Design review of a minibinder against an Erysipelotrichaceae protein

A methionine on one of the target's helices lay at the heart of the site, surrounded by other hydrophobic side chains and flanked by arginines. The target was a protein annotated as "Transcriptional" from an Erysipelotrichaceae bacterium, possibly a single domain of it, and the binder was a helical minibinder of 64 residues. Every structure and every judgment about binding here came from computation, not measurement.

Target sequence: MKELIDALQQFLYLNRPSRNTGDLSVGERMVMMALSRHLPIDKKSMLPSELGIHLGLSRSAVTPLLNSLEAKNYLKREVNPHDRRQILIIPFSDKMNFHEKRQHQIEKNLSVLSMEEQKQLLDLIDKLNSYTTETRESNP

Starting binder: SDYSEEEVEALVRAMYNLMKGDPEYIEELIRIVETSKDPNELYRRLEDLFDDFEDDWSYRYGNQ

The predicted pose of the binder on its target:
Amino acid sequence: MKELIDALQQFLYLNRPSRNTGDLSVGERMVMMALSRHLPIDKKSMLPSELGIHLGLSRSAVTPLLNSLEAKNYLKREVNPHDRRQILIIPFSDKMNFHEKRQHQIEKNLSVLSMEEQKQLLDLIDKLNSYTTETRESNP
Amino acid sequence: SDYSEEEVEALVRAMYNLMKGDPEYIEELIRIVETSKDPNELYRRLEDLFDDFEDDWSYRYGNQ
């Protein structure tokens, strides 16, 4: 029992998602998270000053991140047609989804197992999840 | 080896602003800042913490 628990804990730690191998730096990912978090559904752009406030960063710290993200096609910058002194940051909607990167990493880690081993693991996990669900329903 | 104190301070500030609604992450952020010996160790541990936070964010909001 203790050996199995230790192995499960080690597996979860070693197989946690990693962002270090993606195409974005941590700073770039923070920018994209701030854009995702602070753009409501009916607003598609943000001012660099607003982004700086959300991140607690100066314009000089934000600008290189924006340059890099634009070069990587995560966002564009456009002059505001209603105030030509303003530059608007417009993230691309298909770049705001972080789940694809996580799923790819998990698939890569599971590929070390044969198809039969993956099925056996699924059956065991389903059994454990079913027990947990039954216990929670019986003891609310 | 390549990270200045100024760069790491900016990272900490950005992480604080993104995490400030999550007390457990703020507690861990503070612990990392207090216990890291040099800027490279601090940066690596901050990246690990942000990876965890980004996962939680993606799970909570990425399916909406």

That methionine, target M30, was initially contacted by L11, M15 and L18 from the binder's first helix and by F50 from its third. Each round made one or two substitutions in the parent sequence, meaning the best design up to that point.

Round 1 tried F50Q in the third helix, and predicted affinity decreased sharply. The phenylalanine had rested against target V26, R29, M30 and M33, whereas the glutamine variant could not be placed on the target with confidence. A polar amide was probably a poor replacement for an aromatic ring on this largely hydrophobic surface. F50 stayed.

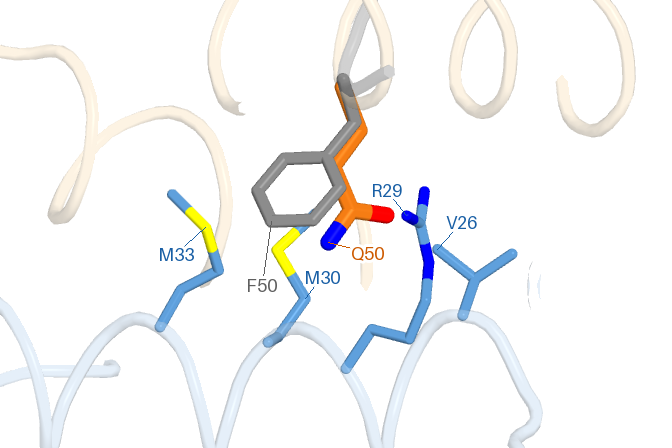
F50Q beside target V26, R29, M30 and M33, with the old side chain in gray, the new one in orange and target residues in blue. Throughout, dashed lines are the polar contacts of just the one model drawn; only those that persist from model to model count as bonds in the text.

Round 2 combined A10L in the first helix with S58Y in the third, and the pair was computed to be favorable. Binder A10 had only grazed target L57, while leucine packed against both L57 and A61. Binder S58 had made a backbone hydrogen bond to target H99; tyrosine instead lay against R19 and F98. Both larger side chains plausibly buried more surface, although their contributions could not be separated. Both entered the parent sequence.

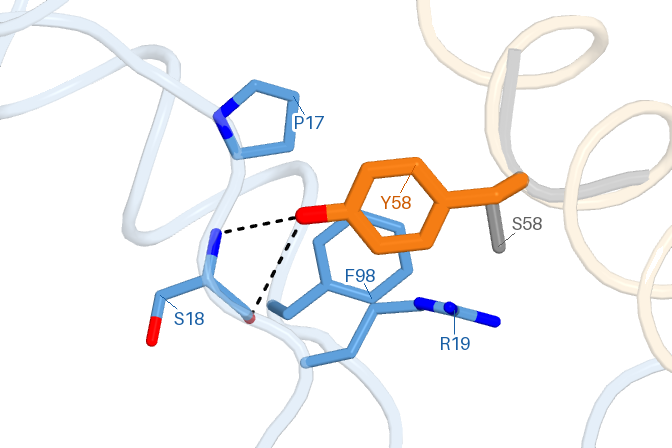
S58Y near target P17, S18, R19 and F98, with the old binder laid onto the new pose.

In round 3, D55E and Y61N in the third helix left predicted affinity about the same. Binder D55 had brushed target R19, and the longer glutamate settled against P17. Position 61 had no lasting contact as either tyrosine or asparagine. Neither substitution was kept.

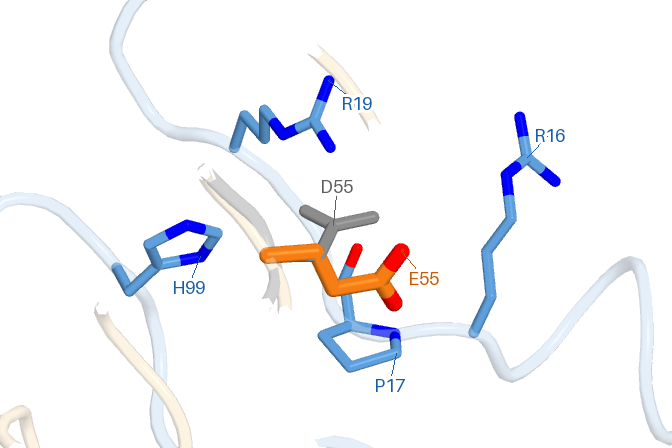
D55E near target R16, P17, R19 and H99, with the old binder laid onto the new pose.

L10Q, in round 4, was computed to be roughly neutral. Glutamine retained the leucine's contact with target L57 but lost the one with A61, suggesting that reaching A61 mattered little and that this position tolerated a polar tip. The parent sequence kept L10.

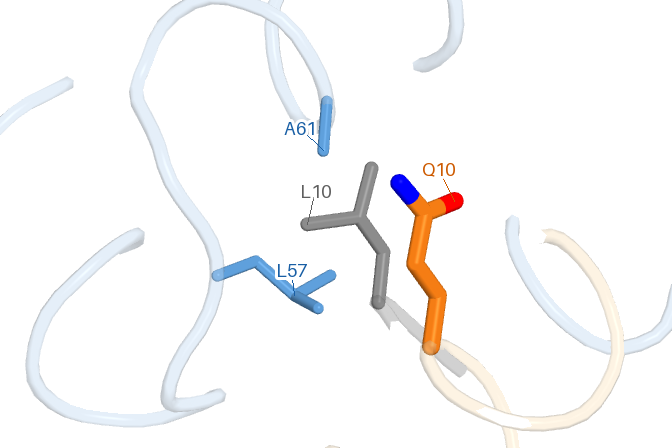
L10Q beside target L57 and A61.

Round 5 introduced A14T in the first helix, which was expected to hurt badly. The alanine had nestled against target L55 and L57. Threonine touched M30 and L55 and formed a hydrogen bond to the L55 backbone, but binder N17 lost its own bond to that backbone, and binder L10 came away from target A61. The branched side chain may have pushed the helix out of a close fit. It was discarded.

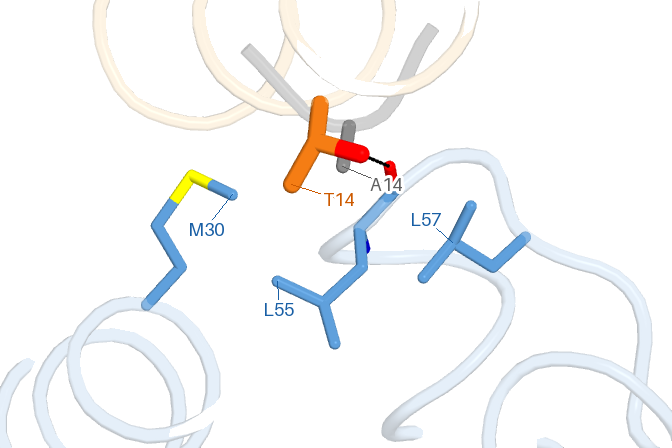
A14T beside target M30, L55 and L57.

With R13K and A14L in round 6, predicted affinity decreased steeply. Binder position 13 shifted from target G56 to L57, and leucine at 14 added M30 to the alanine's contacts. Meanwhile, binder L10 lost target A61 and binder L18 lost target L55. Crowding at position 14 would fit the threonine result, though the lysine could have contributed. Neither was carried forward.

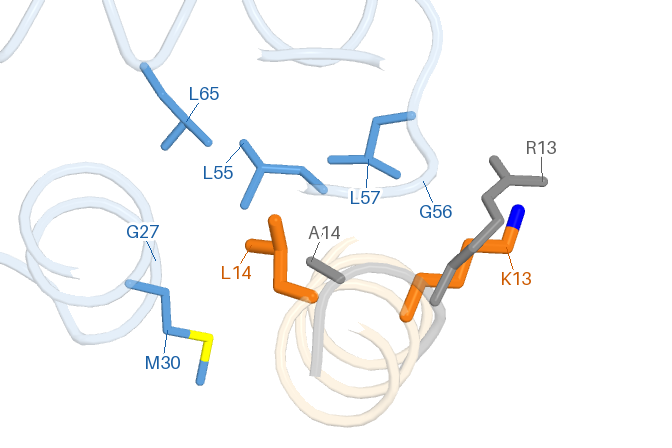
A14L and R13K among target G27, M30, L55, G56, L57 and L65.

Round 7 made M15A in the first helix, and predicted affinity increased. The binder's methionine had packed against target M30, which the alanine hardly reached. Losing a contact did not by itself explain the gain, but less bulk may have let the neighboring side chains settle more comfortably around M30. A15 joined L10 and Y58 in the parent sequence.

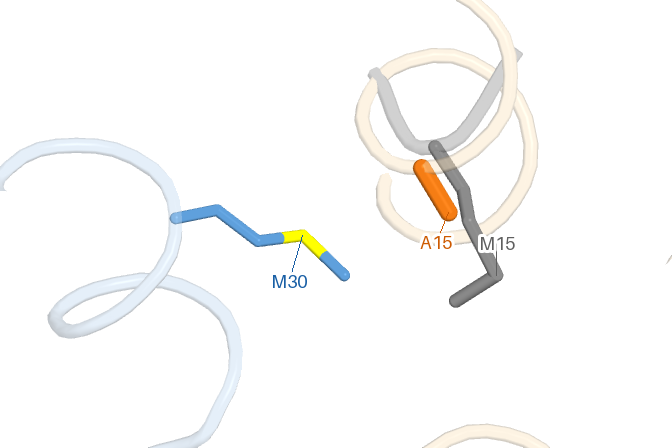
M15A beside target M30.

Round 8 paired R31D in the second helix with D38T in a loop, and was expected to make little difference. Neither binder position engaged the target steadily before or after, which probably explained why even a charge reversal was tolerated. The parent sequence stood.

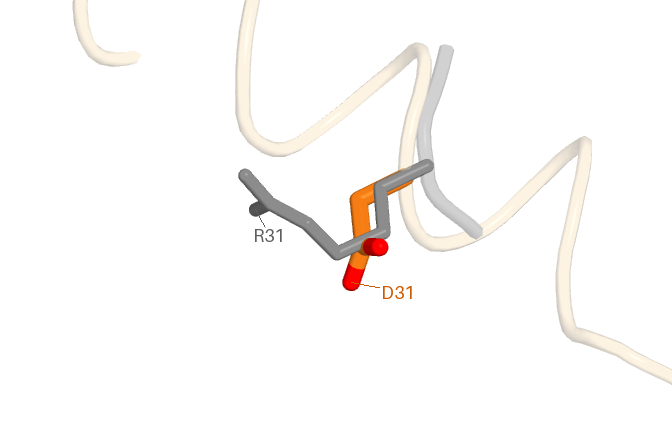
R31D, with no target residue close enough to be drawn.

L10I and F50I, tested together in round 9, were computed to be unfavorable. Isoleucine at 10 held target L57 but not A61, and isoleucine at 50 held M30 and M33 but not V26 or R29. New contacts from binder L11 and A14 to target M30, and from binder L46 to target V26, did not compensate. Since L10Q had given up A61 at little cost, the missing ring was the likelier cause, though it was not isolated. Both substitutions were dropped.

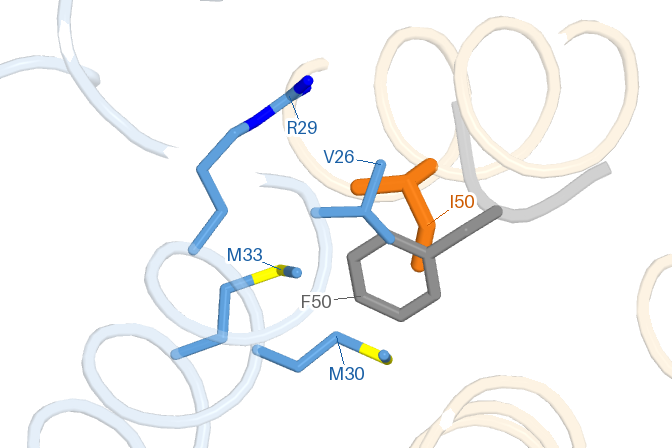
F50I beside target V26, R29, M30 and M33.

Round 10 brought A15V and the loop substitution N63S, and predicted affinity decreased. Valine restored packing against target M30, which alanine had only skimmed. Binder N63 no longer had a steady partner in this parent sequence, and serine only brushed target H99. The result fitted a preference for minimal bulk at position 15, without ruling out an effect of the serine. The pair was not kept.

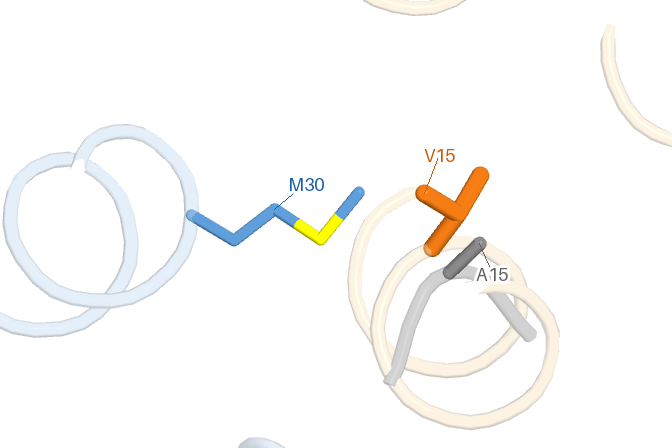
A15V beside target M30.

In round 11, A14D with N63D was computed to be strongly unfavorable. Aspartate at 14 contacted target M30 as well as L55 and L57, placing a charge among hydrophobic side chains, where shedding water was probably costly. Aspartate at 63 made only glancing contact with target H99. Target V26 also exchanged its contact with binder F50 for one with E47. Position 14 was the more plausible source of the loss, and both substitutions were set aside.

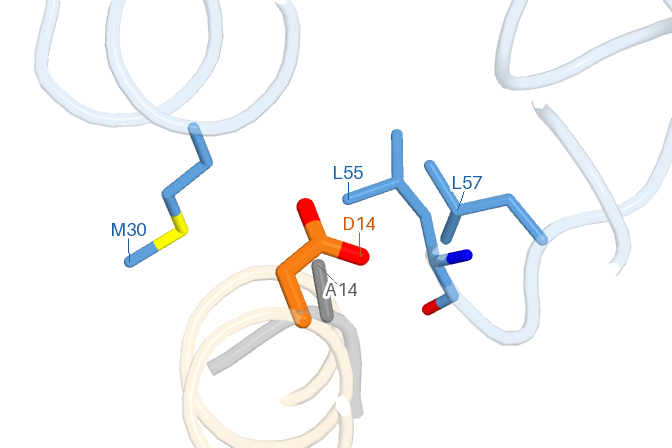
A14D beside target M30, L55 and L57.

Round 12 tested D51S and D55E in the third helix, with essentially no change in predicted affinity. The salt bridge from binder D51 to target R29 became a hydrogen bond from serine, and either acid at 55 lay against target P17. Keeping a polar partner for R29 may have been enough. Neither substitution was adopted.

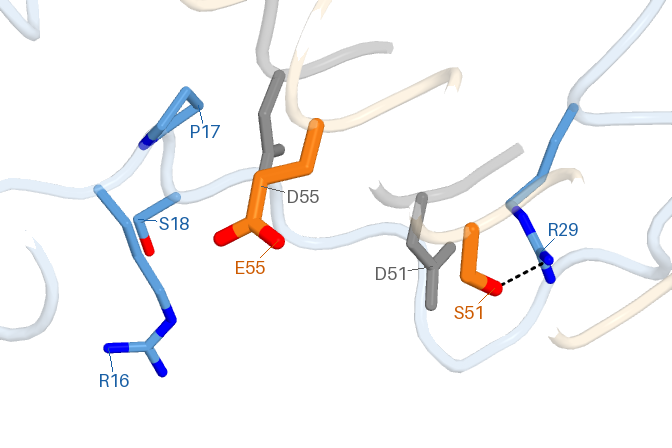
D55E and D51S near target R16, P17, S18 and R29.

The loop substitution D22A, in round 13, was expected neither to help nor to hurt. Neither residue at this position had a persistent target contact. A salt bridge appeared elsewhere, between binder E54 and target R19, but brought no evident benefit, and D22 remained.

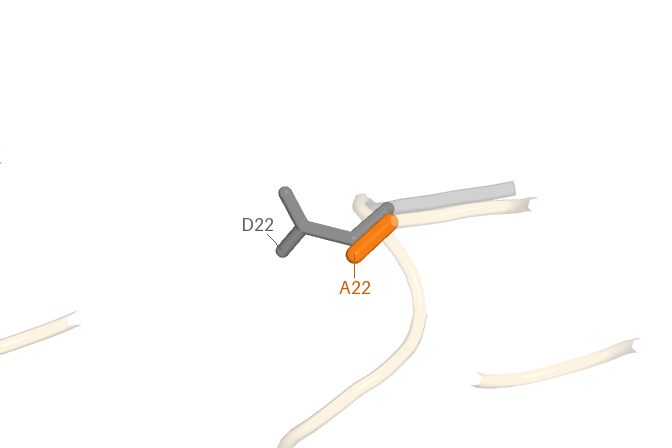
D22A, with no target residue close enough to be drawn.

Round 14 combined D38T with D51S, and predicted affinity held about level. Binder position 38 again had no steady contact, and serine at 51 again replaced the salt bridge to target R29 with a hydrogen bond. The parent sequence was retained.

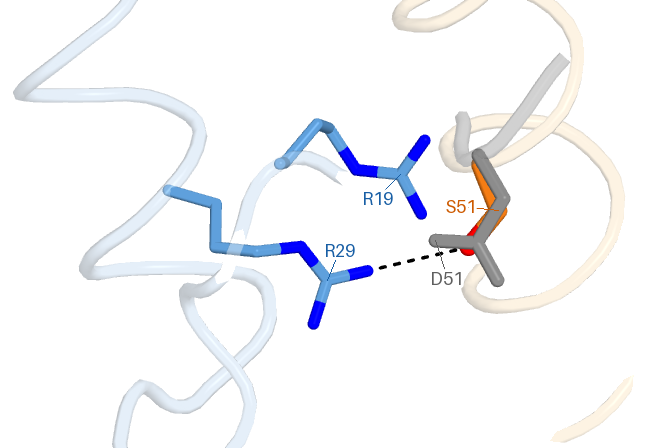
D51S near target R19 and R29.

F50I and E54Y, both in the third helix, made up round 15 and were expected to hurt severely. Isoleucine again lost target V26 and R29. Tyrosine at 54 kept M33 and reached F98, but gave up the glutamate's packing and salt bridge with R29. Binder F53 and W57 both left target M33, while binder L11 and A14 gained M30 and binder Y43 formed a hydrogen bond to the V26 backbone. Loosening the hold on R29 and M33 together may have made this loss larger than that of round 9. The pair was rejected.

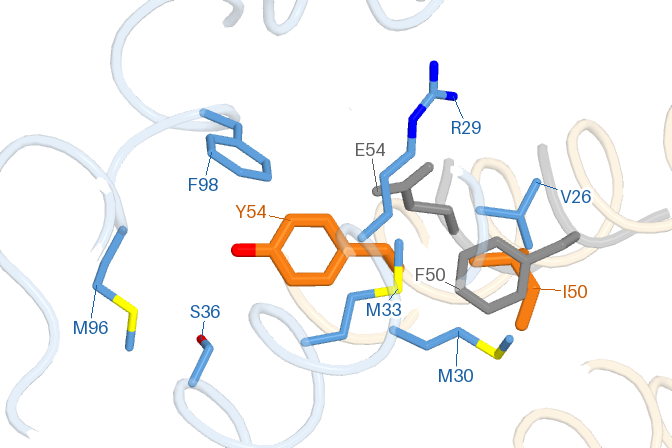
E54Y and F50I among target V26, R29, M30, M33 and F98.

Round 16 put L11F and L18K into the first helix, and predicted affinity decreased greatly. Binder L11 had only lightly touched target V26, G27 and M30, whereas L18 had sat among M30, M33, A34 and L55 and made a backbone hydrogen bond to R37. No reliable binding arrangement emerged for the variant. A charge in that hydrophobic hollow was a likely cause, although the larger ring at 11 could also have interfered. Both leucines stayed.

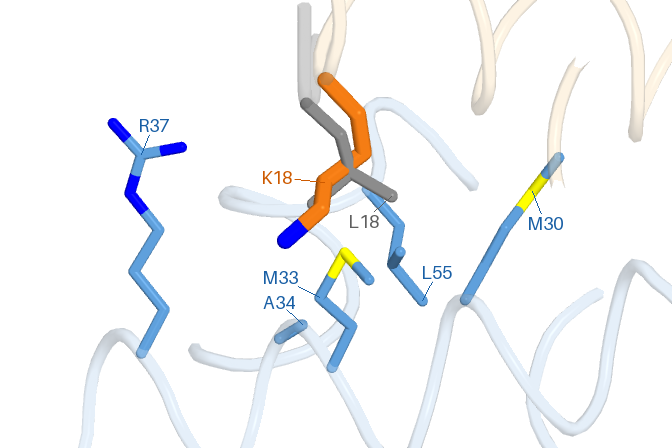
L18K near target M30, M33, A34, R37 and L55.

In round 17, D51S alone was computed to be about neutral. Serine once more offered target R29 a hydrogen bond in place of a salt bridge. The charge at 51 therefore seemed dispensable, perhaps because binder E47 and E54 also paired with R29 in the parent sequence. The substitution was not taken up.

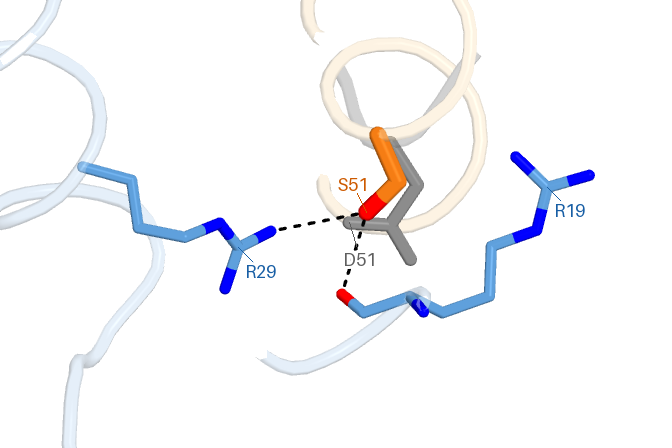
D51S beside target R19 and R29.

The best design was the parent sequence established in round 7, carrying A10L, M15A and S58Y. Its predicted affinity was far higher than that of the starting binder, and its interface was modelled with confidence.

Final binder: SDYSEEEVELLVRAAYNLMKGDPEYIEELIRIVETSKDPNELYRRLEDLFDDFEDDWYYRYGNQ

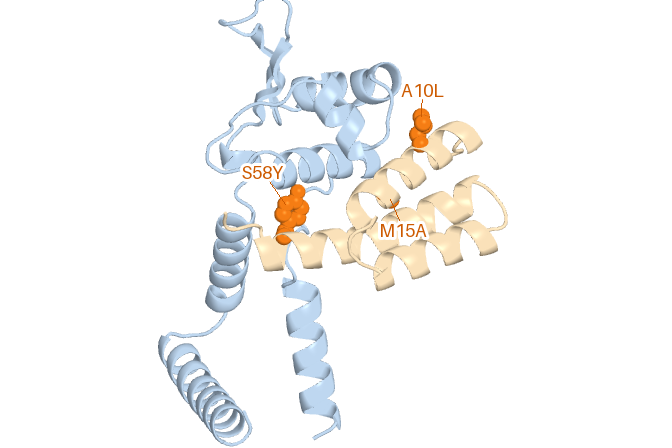
The whole final complex, with the target in pale blue, the binder in pale orange and the side chains changed by A10L, M15A and S58Y as orange spheres.

Overall, the predictions favored a close hydrophobic fit over target V26, M30, M33 and L55, built around an aromatic F50 and an aliphatic L18 on the binder, with F53 and W57 also covering M33. They favored alanine at binder position 14, facing target L55 and L57, and at position 15, beside M30. Leucine at 10 and tyrosine at 58 were favorable as a pair, extending the interface toward target A61 and F98, though glutamine served about equally at 10. Target R29 was met by binder acids at 47, 51 and 54, of which D51 could give way to serine. The models argued against larger or charged residues at 14, added bulk at 15 and removal of the ring at 50. Less certainly, because the evidence came only from paired substitutions, they also disfavored a charge at 18 and loss of the acid at 54.